Our starting design was an antibody Fv that sat against the helices and a neighbouring loop of the flagellar protein FlgN from Acetobacter.

The target sequence: MSAALSKQEGLILRSFQKVCRVLEKENDFLAELKFQKITDLLPSKQKEIAALEAALVERAKMLAASGQEHTPLPPDVEKAAQDFKAMIATNQVRLQQAIETQNSVIQLILEAAQESVTGYAASGHYVQDHRAQGAMTLRSDV

The starting design: VH: QVQLVESGPGRVKPSQTLSLTCTVSGDSGNHIGVSYNWIRQPAGKELEWIGRIYSPEVTSYNPSLKSRVTISVDRSKNEFSLTLNSVTAADTAVYFCGRWNELFHKYYWGQGTLVTVSS VL: AIQMTQSPSTLSASVGDRVTITCRASQDVYKNLAWYQQKPGKAPKLLIYDATRLQSGVPTRFSGSGSGTEFTLTISSLQPDDFASYYCQQKYYPYTFGRGTKVEIK

Structure prediction before any mutation:
Amino acid sequence: MSAALSKQEGLILRSFQKVCRVLEKENDFLAELKFQKITDLLPSKQKEIAALEAALVERAKMLAASGQEHTPLPPDVEKAAQDFKAMIATNQVRLQQAIETQNSVIQLILEAAQESVTGYAASGHYVQDHRAQGAMTLRSDV
Amino acid sequence: QVQLVESGPGRVKPSQTLSLTCTVSGDSGNHIGVSYNWIRQPAGKELEWIGRIYSPEVTSYNPSLKSRVTISVDRSKNEFSLTLNSVTAADTAVYFCGRWNELFHKYYWGQGTLVTVSS
Amino acid sequence: AIQMTQSPSTLSASVGDRVTITCRASQDVYKNLAWYQQKPGKAPKLLIYDATRLQSGVPTRFSGSGSGTEFTLTISSLQPDDFASYYCQQKYYPYTFGRGTKVEIK
Repeated sequence: MSAALSKQEGLILRSFQKVCRVLEKENDFLAELKFQKITDLLPSKQKEIAALEAALVERAKMLAASGQEHTPLPPDVEKAAQDFKAMIATNQVRLQQAIETQNSVIQLILEAAQESVTGYAASGHYVQDHRAQGAMTLRSDV
Repeated sequence: QVQLVESGPGRVKPSQTLSLTCTVSGDSGNHIGVSYNWIRQPAGKELEWIGRIYSPEVTSYNPSLKSRVTISVDRSKNEFSLTLNSVTAADTAVYFCGRWNELFHKYYWGQGTLVTVSS
Repeated sequence: AIQMTQSPSTLSASVGDRVTITCRASQDVYKNLAWYQQKPGKAPKLLIYDATRLQSGVPTRFSGSGSGTEFTLTISSLQPDDFASYYCQQKYYPYTFGRGTKVEIK
């Protein structure tokens, strides 16, 4: 039991590190307004977040089976969790800024389309919904 | 803003089944460290934890209620539910739902719904 | 299950007072203890986690201390918004709460 828990906690540590590497790339791209790069990163971000969640759930299963649900994380895993939390906080700030930038640009496009014979709802609708949703897959309230 | 709203009947007859649903809104869809909890509070008494579910199927129930309780979650609907069988007057309480993150210490609670068990 | 003995059950105090509430666990819970504030008709609000850690957005006049079996919540200078009921919760299975301390205006 304790050997299996220790192995699982090692998997959690590595998973935190992988997600943090993806978030670091995303945060850099957000600071540079490289939105296509953020979109390209999304599959990796979703995969690593899902793997982290699964690893945490597996630890929860082990602890529930033994009635030890609040066994503390080892110090190295706890540090990795705090680094991840800080990375999410930065990510959320930069995602919010990017959404506001996208909304301003989209608003200008919609206003220009209003002065045209061709419909303006389609281009504004597509760009805003798709890009905003893709950029907001993870939040600091996790 | 993550918000939770409990829904279900306000009154249940003895020996029947109490069923509640908690609807979660404003959720980012991220479930890292998240569990879905039910808690109740009889009038003038302490809070009692009923149980929790991690997605998809790790459950943990208060032993005092375990034989009568089922908690389930539907992440696609952002909902989770409580079923409590064979209720008595002792089950009269305010029922709270909770979306809790023990890893990051974020606790979202519903406003609570009163359920009265009476004939 | 781990029983939580909370004292006092009721406390009368004035704005500006230092308020101390204690919670004792029937067995060692290390630092796995939280403190909540609850106002009538509302859900509990987390104040302190891991016995001593202040939750984000909670005023610094709130502090927690203790480990093992003995825990204390302190309000250094009571404010009007602090008249409420306070609960401790231990985080081992199954989660259990203290019976509460009602802080009332004197």

Every structure and every change in binding you will meet here was computed, and none was measured. H: and L: mark the binder's heavy and light chains, each numbered sequentially, and target residues have no prefix.

From CDR-H3, H:L103 rested against the target's F16, L56 and A81, and H:F104 against A81, F84, K85 and V142. CDR-H1 reached L52 and the target's C-terminal tail. In the target's loop, E69 formed a salt bridge with H:R52 and a hydrogen bond with H:S60, while CDR-L3 leaned on E69 and H70. Each mutant was built on the best design so far, the working design, and compared with it.

## Mutant 1: H:R99->N

When H:R99->N was made in CDR-H3, predicted binding fell sharply. The arginine had only grazed D141, and the mutant could not be placed reliably. Losing a positive charge near that aspartate may have mattered, but so faint a contact hardly explained the drop.

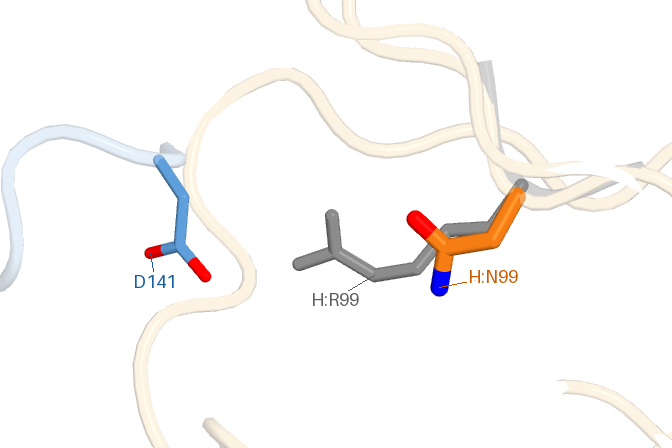
H:R99->N near D141, laid onto the earlier pose, with the old side chain gray, the new one orange and the target blue. The close-ups each come from a single predicted structure, whose polar contacts are dashed; the discussion ignores those that don't recur across predictions.

## Mutant 2: H:I32->A + H:V58->W

The model suggested that H:I32->A + H:V58->W left affinity far lower. H:I32 had lain against L52 and V142, and H:V58 against K61. Alanine offers less hydrophobic surface and tryptophan needs much more room, but with no trustworthy pose and both replacements made together, neither could be singled out.

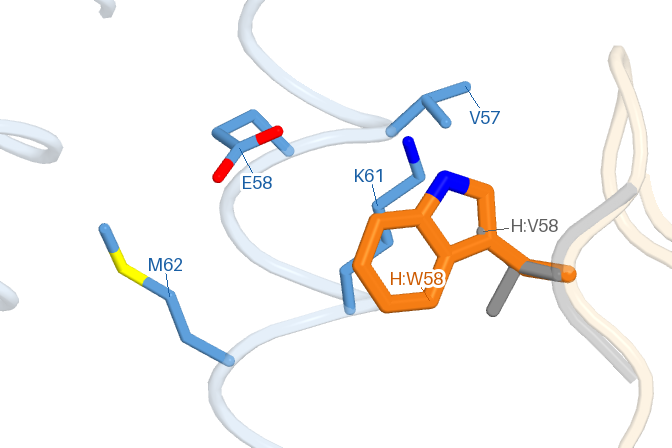
H:V58->W, laid onto the earlier pose, with V57, E58, K61 and M62.

## Mutant 3: H:N30->F

H:N30->F in CDR-H1: likely a much poorer binder than the working design. The small, polar asparagine had nestled against L138 and V142. Perhaps a bulky ring did not fit there, although no dependable structure emerged to show it.

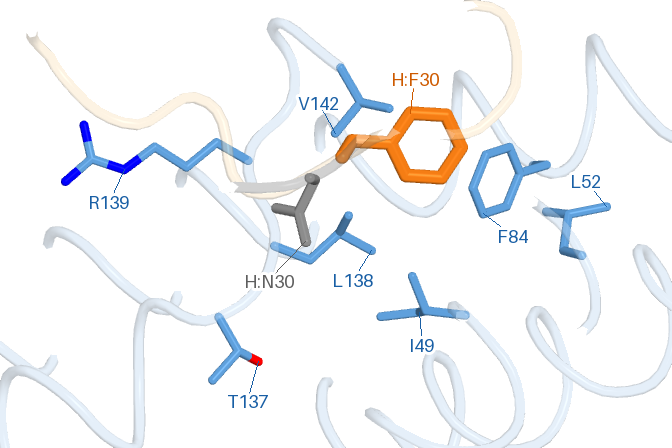
H:N30->F, laid onto the earlier pose, with target residues including L52, F84, L138 and V142.

## Mutant 4: H:S55->G

With H:S55->G in CDR-H2, predicted binding rose sharply. Serine had brushed V57, and glycine just brushed E53 and V57, while the binder shifted and H:I32 left V142. These contacts explained little. Glycine allows backbone angles that other residues resist, so the loop may have settled more comfortably. This mutant became the working design.

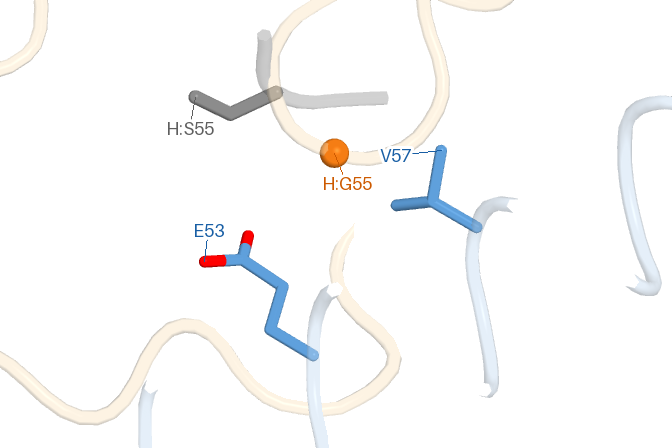
H:S55->G beside E53 and V57, with the old binder laid onto the new pose.

## Mutant 5: H:H31->Y + H:K106->E

The model put affinity higher after H:H31->Y + H:K106->E. Where histidine had hardly reached E53, the larger tyrosine lay against I49 and E53. H:K106 had lacked a steady partner, whereas the oppositely charged glutamate formed a salt bridge with K85. H:L103 also gained a backbone hydrogen bond to Q82. Either replacement could have helped, and both were carried forward.

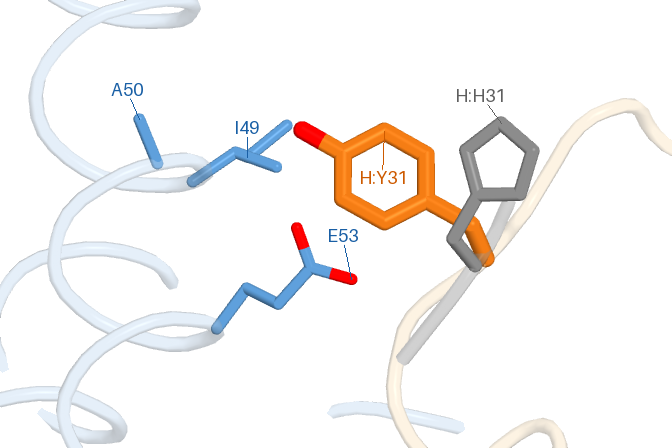
H:H31->Y with I49, A50 and E53.

## Mutant 6: H:P56->N + H:E106->Y

H:P56->N + H:E106->Y likely made a far poorer binder. Proline had skimmed E53 and V57, and asparagine skimmed only V57. At H:106, the salt bridge to K85 became a hydrogen bond. The pose moved, H:V58 left A60, and CDR-H3 lost its backbone hydrogen bonds to Q82 and K85. Lost charge pairing, lost loop stiffness or both may have been responsible.

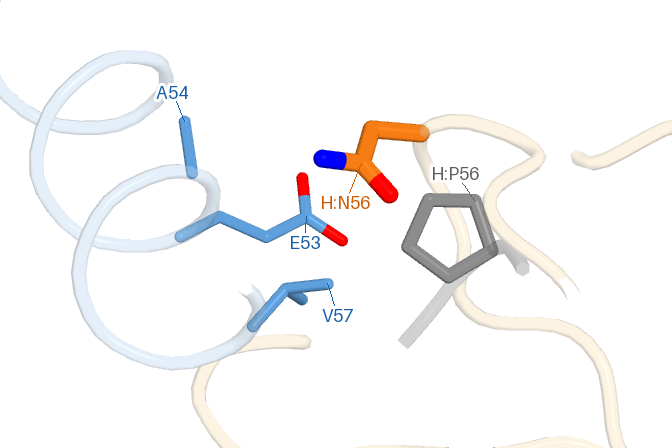
H:P56->N with E53, A54 and V57.

## Mutant 7: L:Y93->S

When L:Y93->S was made in CDR-L3, predicted binding stayed about where it was. The ring had rested on E69, while serine, in a shifted pose, only grazed H70. That ring contact seemed dispensable, but the working design kept its tyrosine.

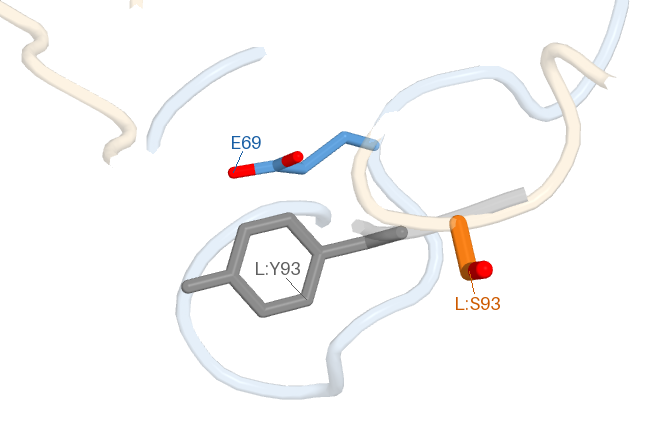
L:Y93->S beside E69.

## Mutant 8: H:Y54->V + H:V58->N

The model suggested that H:Y54->V + H:V58->N left affinity much lower. H:Y54 had covered V57 and A60, and the shorter valine scarcely reached V57. At H:58, contact moved from A60 and K61 to V57 and K61. The binder shifted and picked up contacts with H70 and Q68, apparently too little to offset poorer hydrophobic cover of the helix. The replacements' separate shares remained unknown.

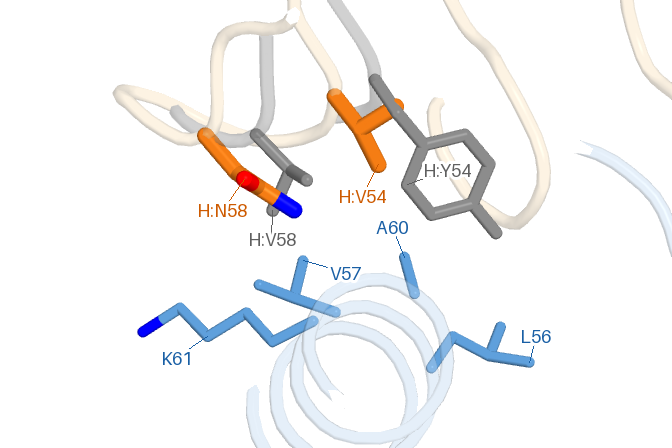
H:Y54->V + H:V58->N with L56, V57, A60 and K61.

## Mutant 9: L:K91->Q

L:K91->Q in CDR-L3: likely a better binder than the working design. Lysine had made only glancing contact with H70, but the glutamine's backbone hydrogen-bonded to the backbone of H70. Around it, H:E102 met H70, L:D50 met P72 and L:Y92 hydrogen-bonded to Q68, although H:V58 left A60 and L:Y93 left E69. The neutral side chain may have helped indirectly, by letting the two loops draw together. It joined the working design.

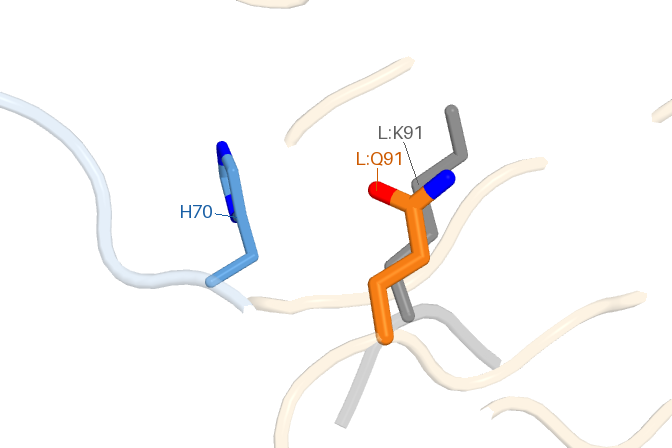
L:K91->Q beside H70.

## Mutant 10: L:P94->N

Once L:P94->N was made, predicted binding dropped steeply. Proline had lightly touched G67 and E69, and asparagine lightly touched E69. Elsewhere, despite new contacts with K61 and G67, the backbone bond from L:Q91 to H70 disappeared, L:D50 left P72 and H:L103 left A81. Proline restricts the backbone, so it probably served by holding CDR-L3 in shape.

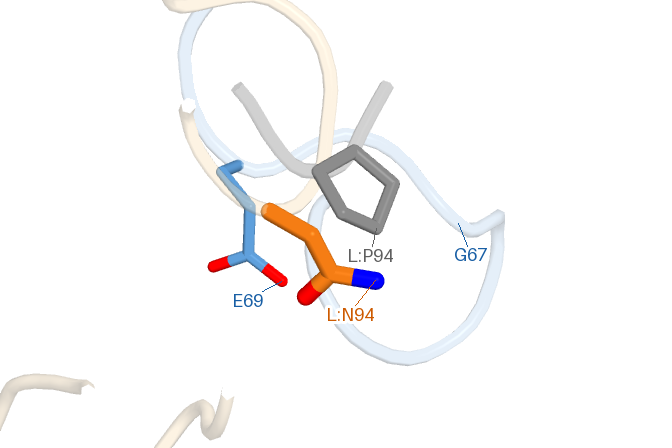
L:P94->N with G67 and E69.

## Mutant 11: H:E102->T

Modelled affinity came out lower with H:E102->T in CDR-H3. Both side chains lay against H70, and contacts with K61 and E69 were even added elsewhere, so the contacts did not explain the loss. Glutamate's charge or reach may have suited the site better.

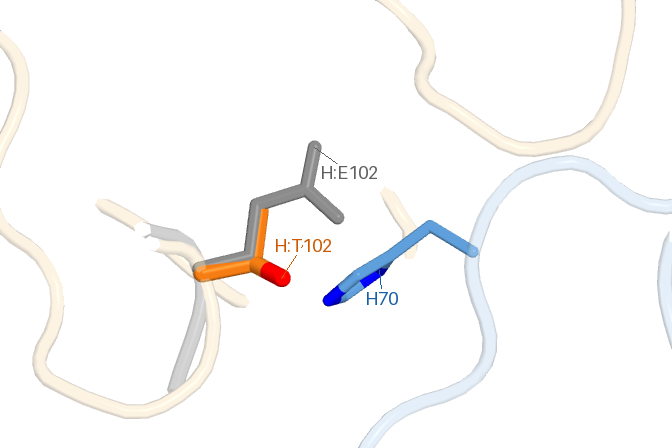
H:E102->T beside H70.

## Mutant 12: H:N30->A + H:P56->L

H:N30->A + H:P56->L likely gave a far weaker binder. In the working design, H:N30 had only skirted F84 and I88, and H:P56 had skirted E53 and V57. The mutant had no reliable placement. Either original residue might have supported its loop's shape, but the pair could not tell us which mattered.

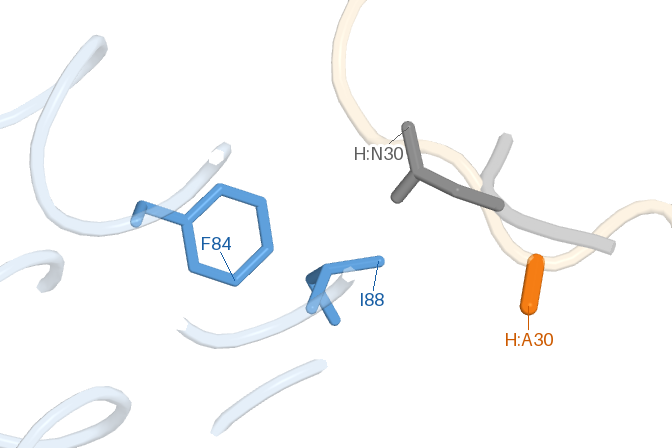
H:N30->A, laid onto the earlier pose, with F84 and I88.

## Mutant 13: H:S60->E

With H:S60->E in CDR-H2, predicted binding went down. Serine had hydrogen-bonded to E69, while glutamate found no stable partner. The binder shifted, bringing H:S28 to Q92, but H:E57 left V57, and H:R52 lost its salt bridge and hydrogen bond to E69. Repulsion between the new carboxylate and E69 was a plausible cause.

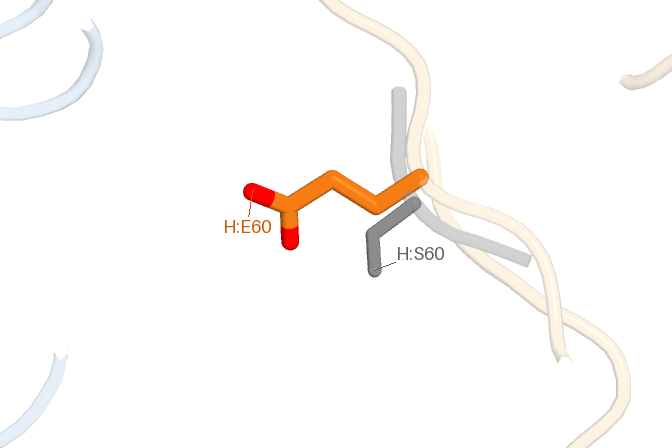
H:S60->E, with the old binder laid onto the new pose and no target residue close enough to draw.

## Mutant 14: H:L103->F

The model suggested that H:L103->F left affinity far lower. Leucine had fitted against F16 and A81, whereas phenylalanine lay against L56 and L73, keeping the backbone bond to Q82. Some contacts appeared elsewhere, but E69 lost its salt bridge with H:R52 and its hydrogen bond with H:S60, and H:E102 left H70. Seated this way, the ring may have disturbed the hold on the target's loop.

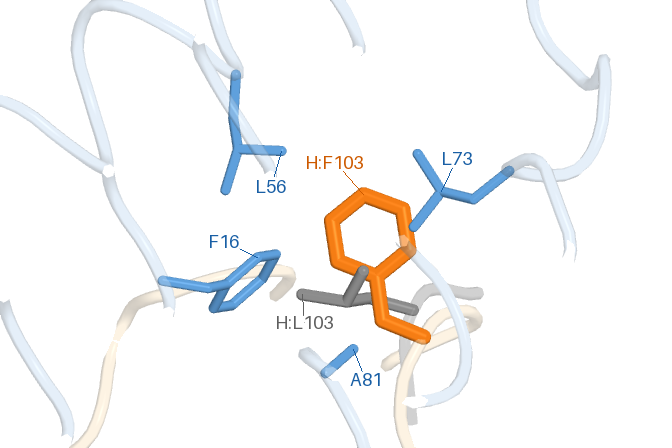
H:L103->F with F16, L56, L73 and A81.

## Mutant 15: H:L103->Y

H:L103->Y at the same site: likely on par with the working design. Tyrosine kept leucine's contacts with F16, A81 and Q82, reached L56 and L73, and hydrogen-bonded to R59. Among other changes, H:E102 gained a salt bridge with R59, and L:Y92 lost its hydrogen bond to Q68. So size alone could not explain phenylalanine's result, and the hydroxyl perhaps anchored this ring more suitably. Leucine stayed in the working design.

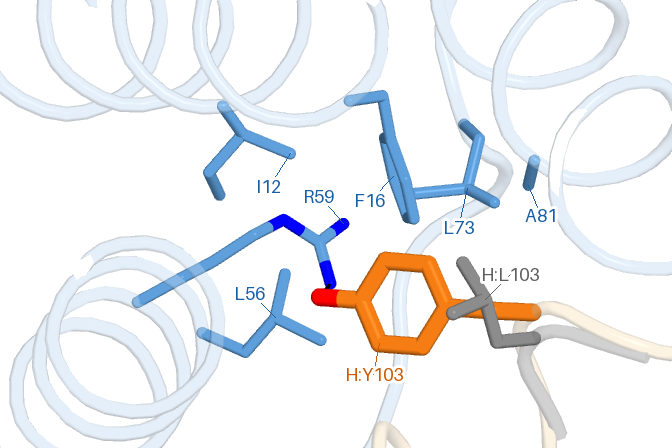
H:L103->Y with I12, F16, L56, R59, L73 and A81.

## Mutant 16: L:Y95->W

When L:Y95->W was made in CDR-L3, predicted binding declined. Tyrosine had rested on E69, while tryptophan lay against H70 and hydrogen-bonded to it. Despite other added contacts, the H:R52 salt bridge to E69, the L:Q91 backbone bond to H70 and the L:D50 contact with P72 all went. The larger ring may have crowded that network.

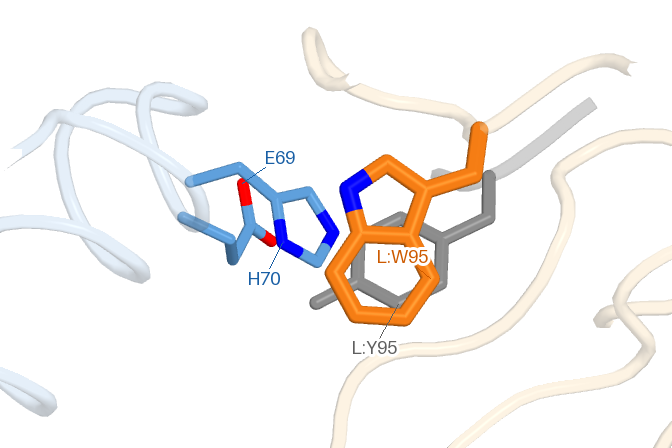
L:Y95->W with E69 and H70.

## The final design and its target

The best design overall was mutant 9, carrying H:H31->Y + H:S55->G + H:K106->E + L:K91->Q. It was predicted to bind far better than the start, with a confidently modelled interface.

Its sequence: VH: QVQLVESGPGRVKPSQTLSLTCTVSGDSGNYIGVSYNWIRQPAGKELEWIGRIYGPEVTSYNPSLKSRVTISVDRSKNEFSLTLNSVTAADTAVYFCGRWNELFHEYYWGQGTLVTVSS VL: AIQMTQSPSTLSASVGDRVTITCRASQDVYKNLAWYQQKPGKAPKLLIYDATRLQSGVPTRFSGSGSGTEFTLTISSLQPDDFASYYCQQQYYPYTFGRGTKVEIK

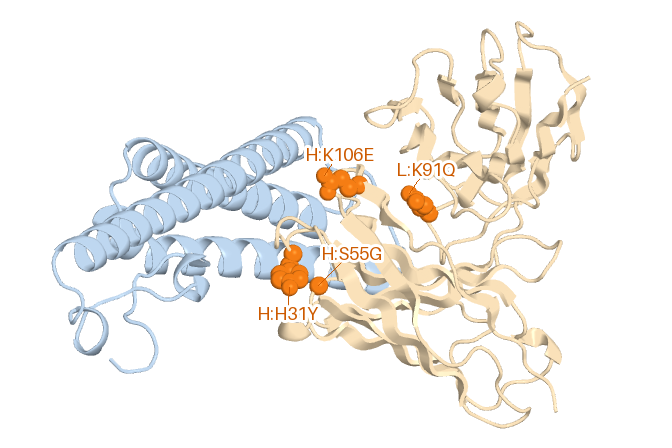
The final complex, with the target pale blue, the binder pale orange and the side chains that differ from the start as orange spheres.

So what did this target want? On its helices, the predictions favored hydrophobic cover: H:I32 against I49, L52 and F84, H:Y54 over V57 and A60, H:F104 against F84, and leucine or tyrosine at H:103 against F16 and A81. Complementary charges bordered these patches, with H:R75 facing E53, H:E57 facing K61 and H:E106 facing K85.

At the target's loop, they favored a close polar fit: arginine at H:52 and a small hydrogen-bonding serine at H:60 for E69, with glutamate at H:102 and neutral glutamine at L:91 beside H70. They also favored glycine at H:55 and proline at L:94, probably for loop shape.

They argued against an acid at H:60, phenylalanine at H:30 or H:103, asparagine at H:99 and tryptophan at L:95. Replacing H:I32, H:Y54, H:P56 or H:V58 also fared badly, though only tested in pairs. Above all, the predictions favored keeping the network around E69 and H70 intact over adding contacts at its expense.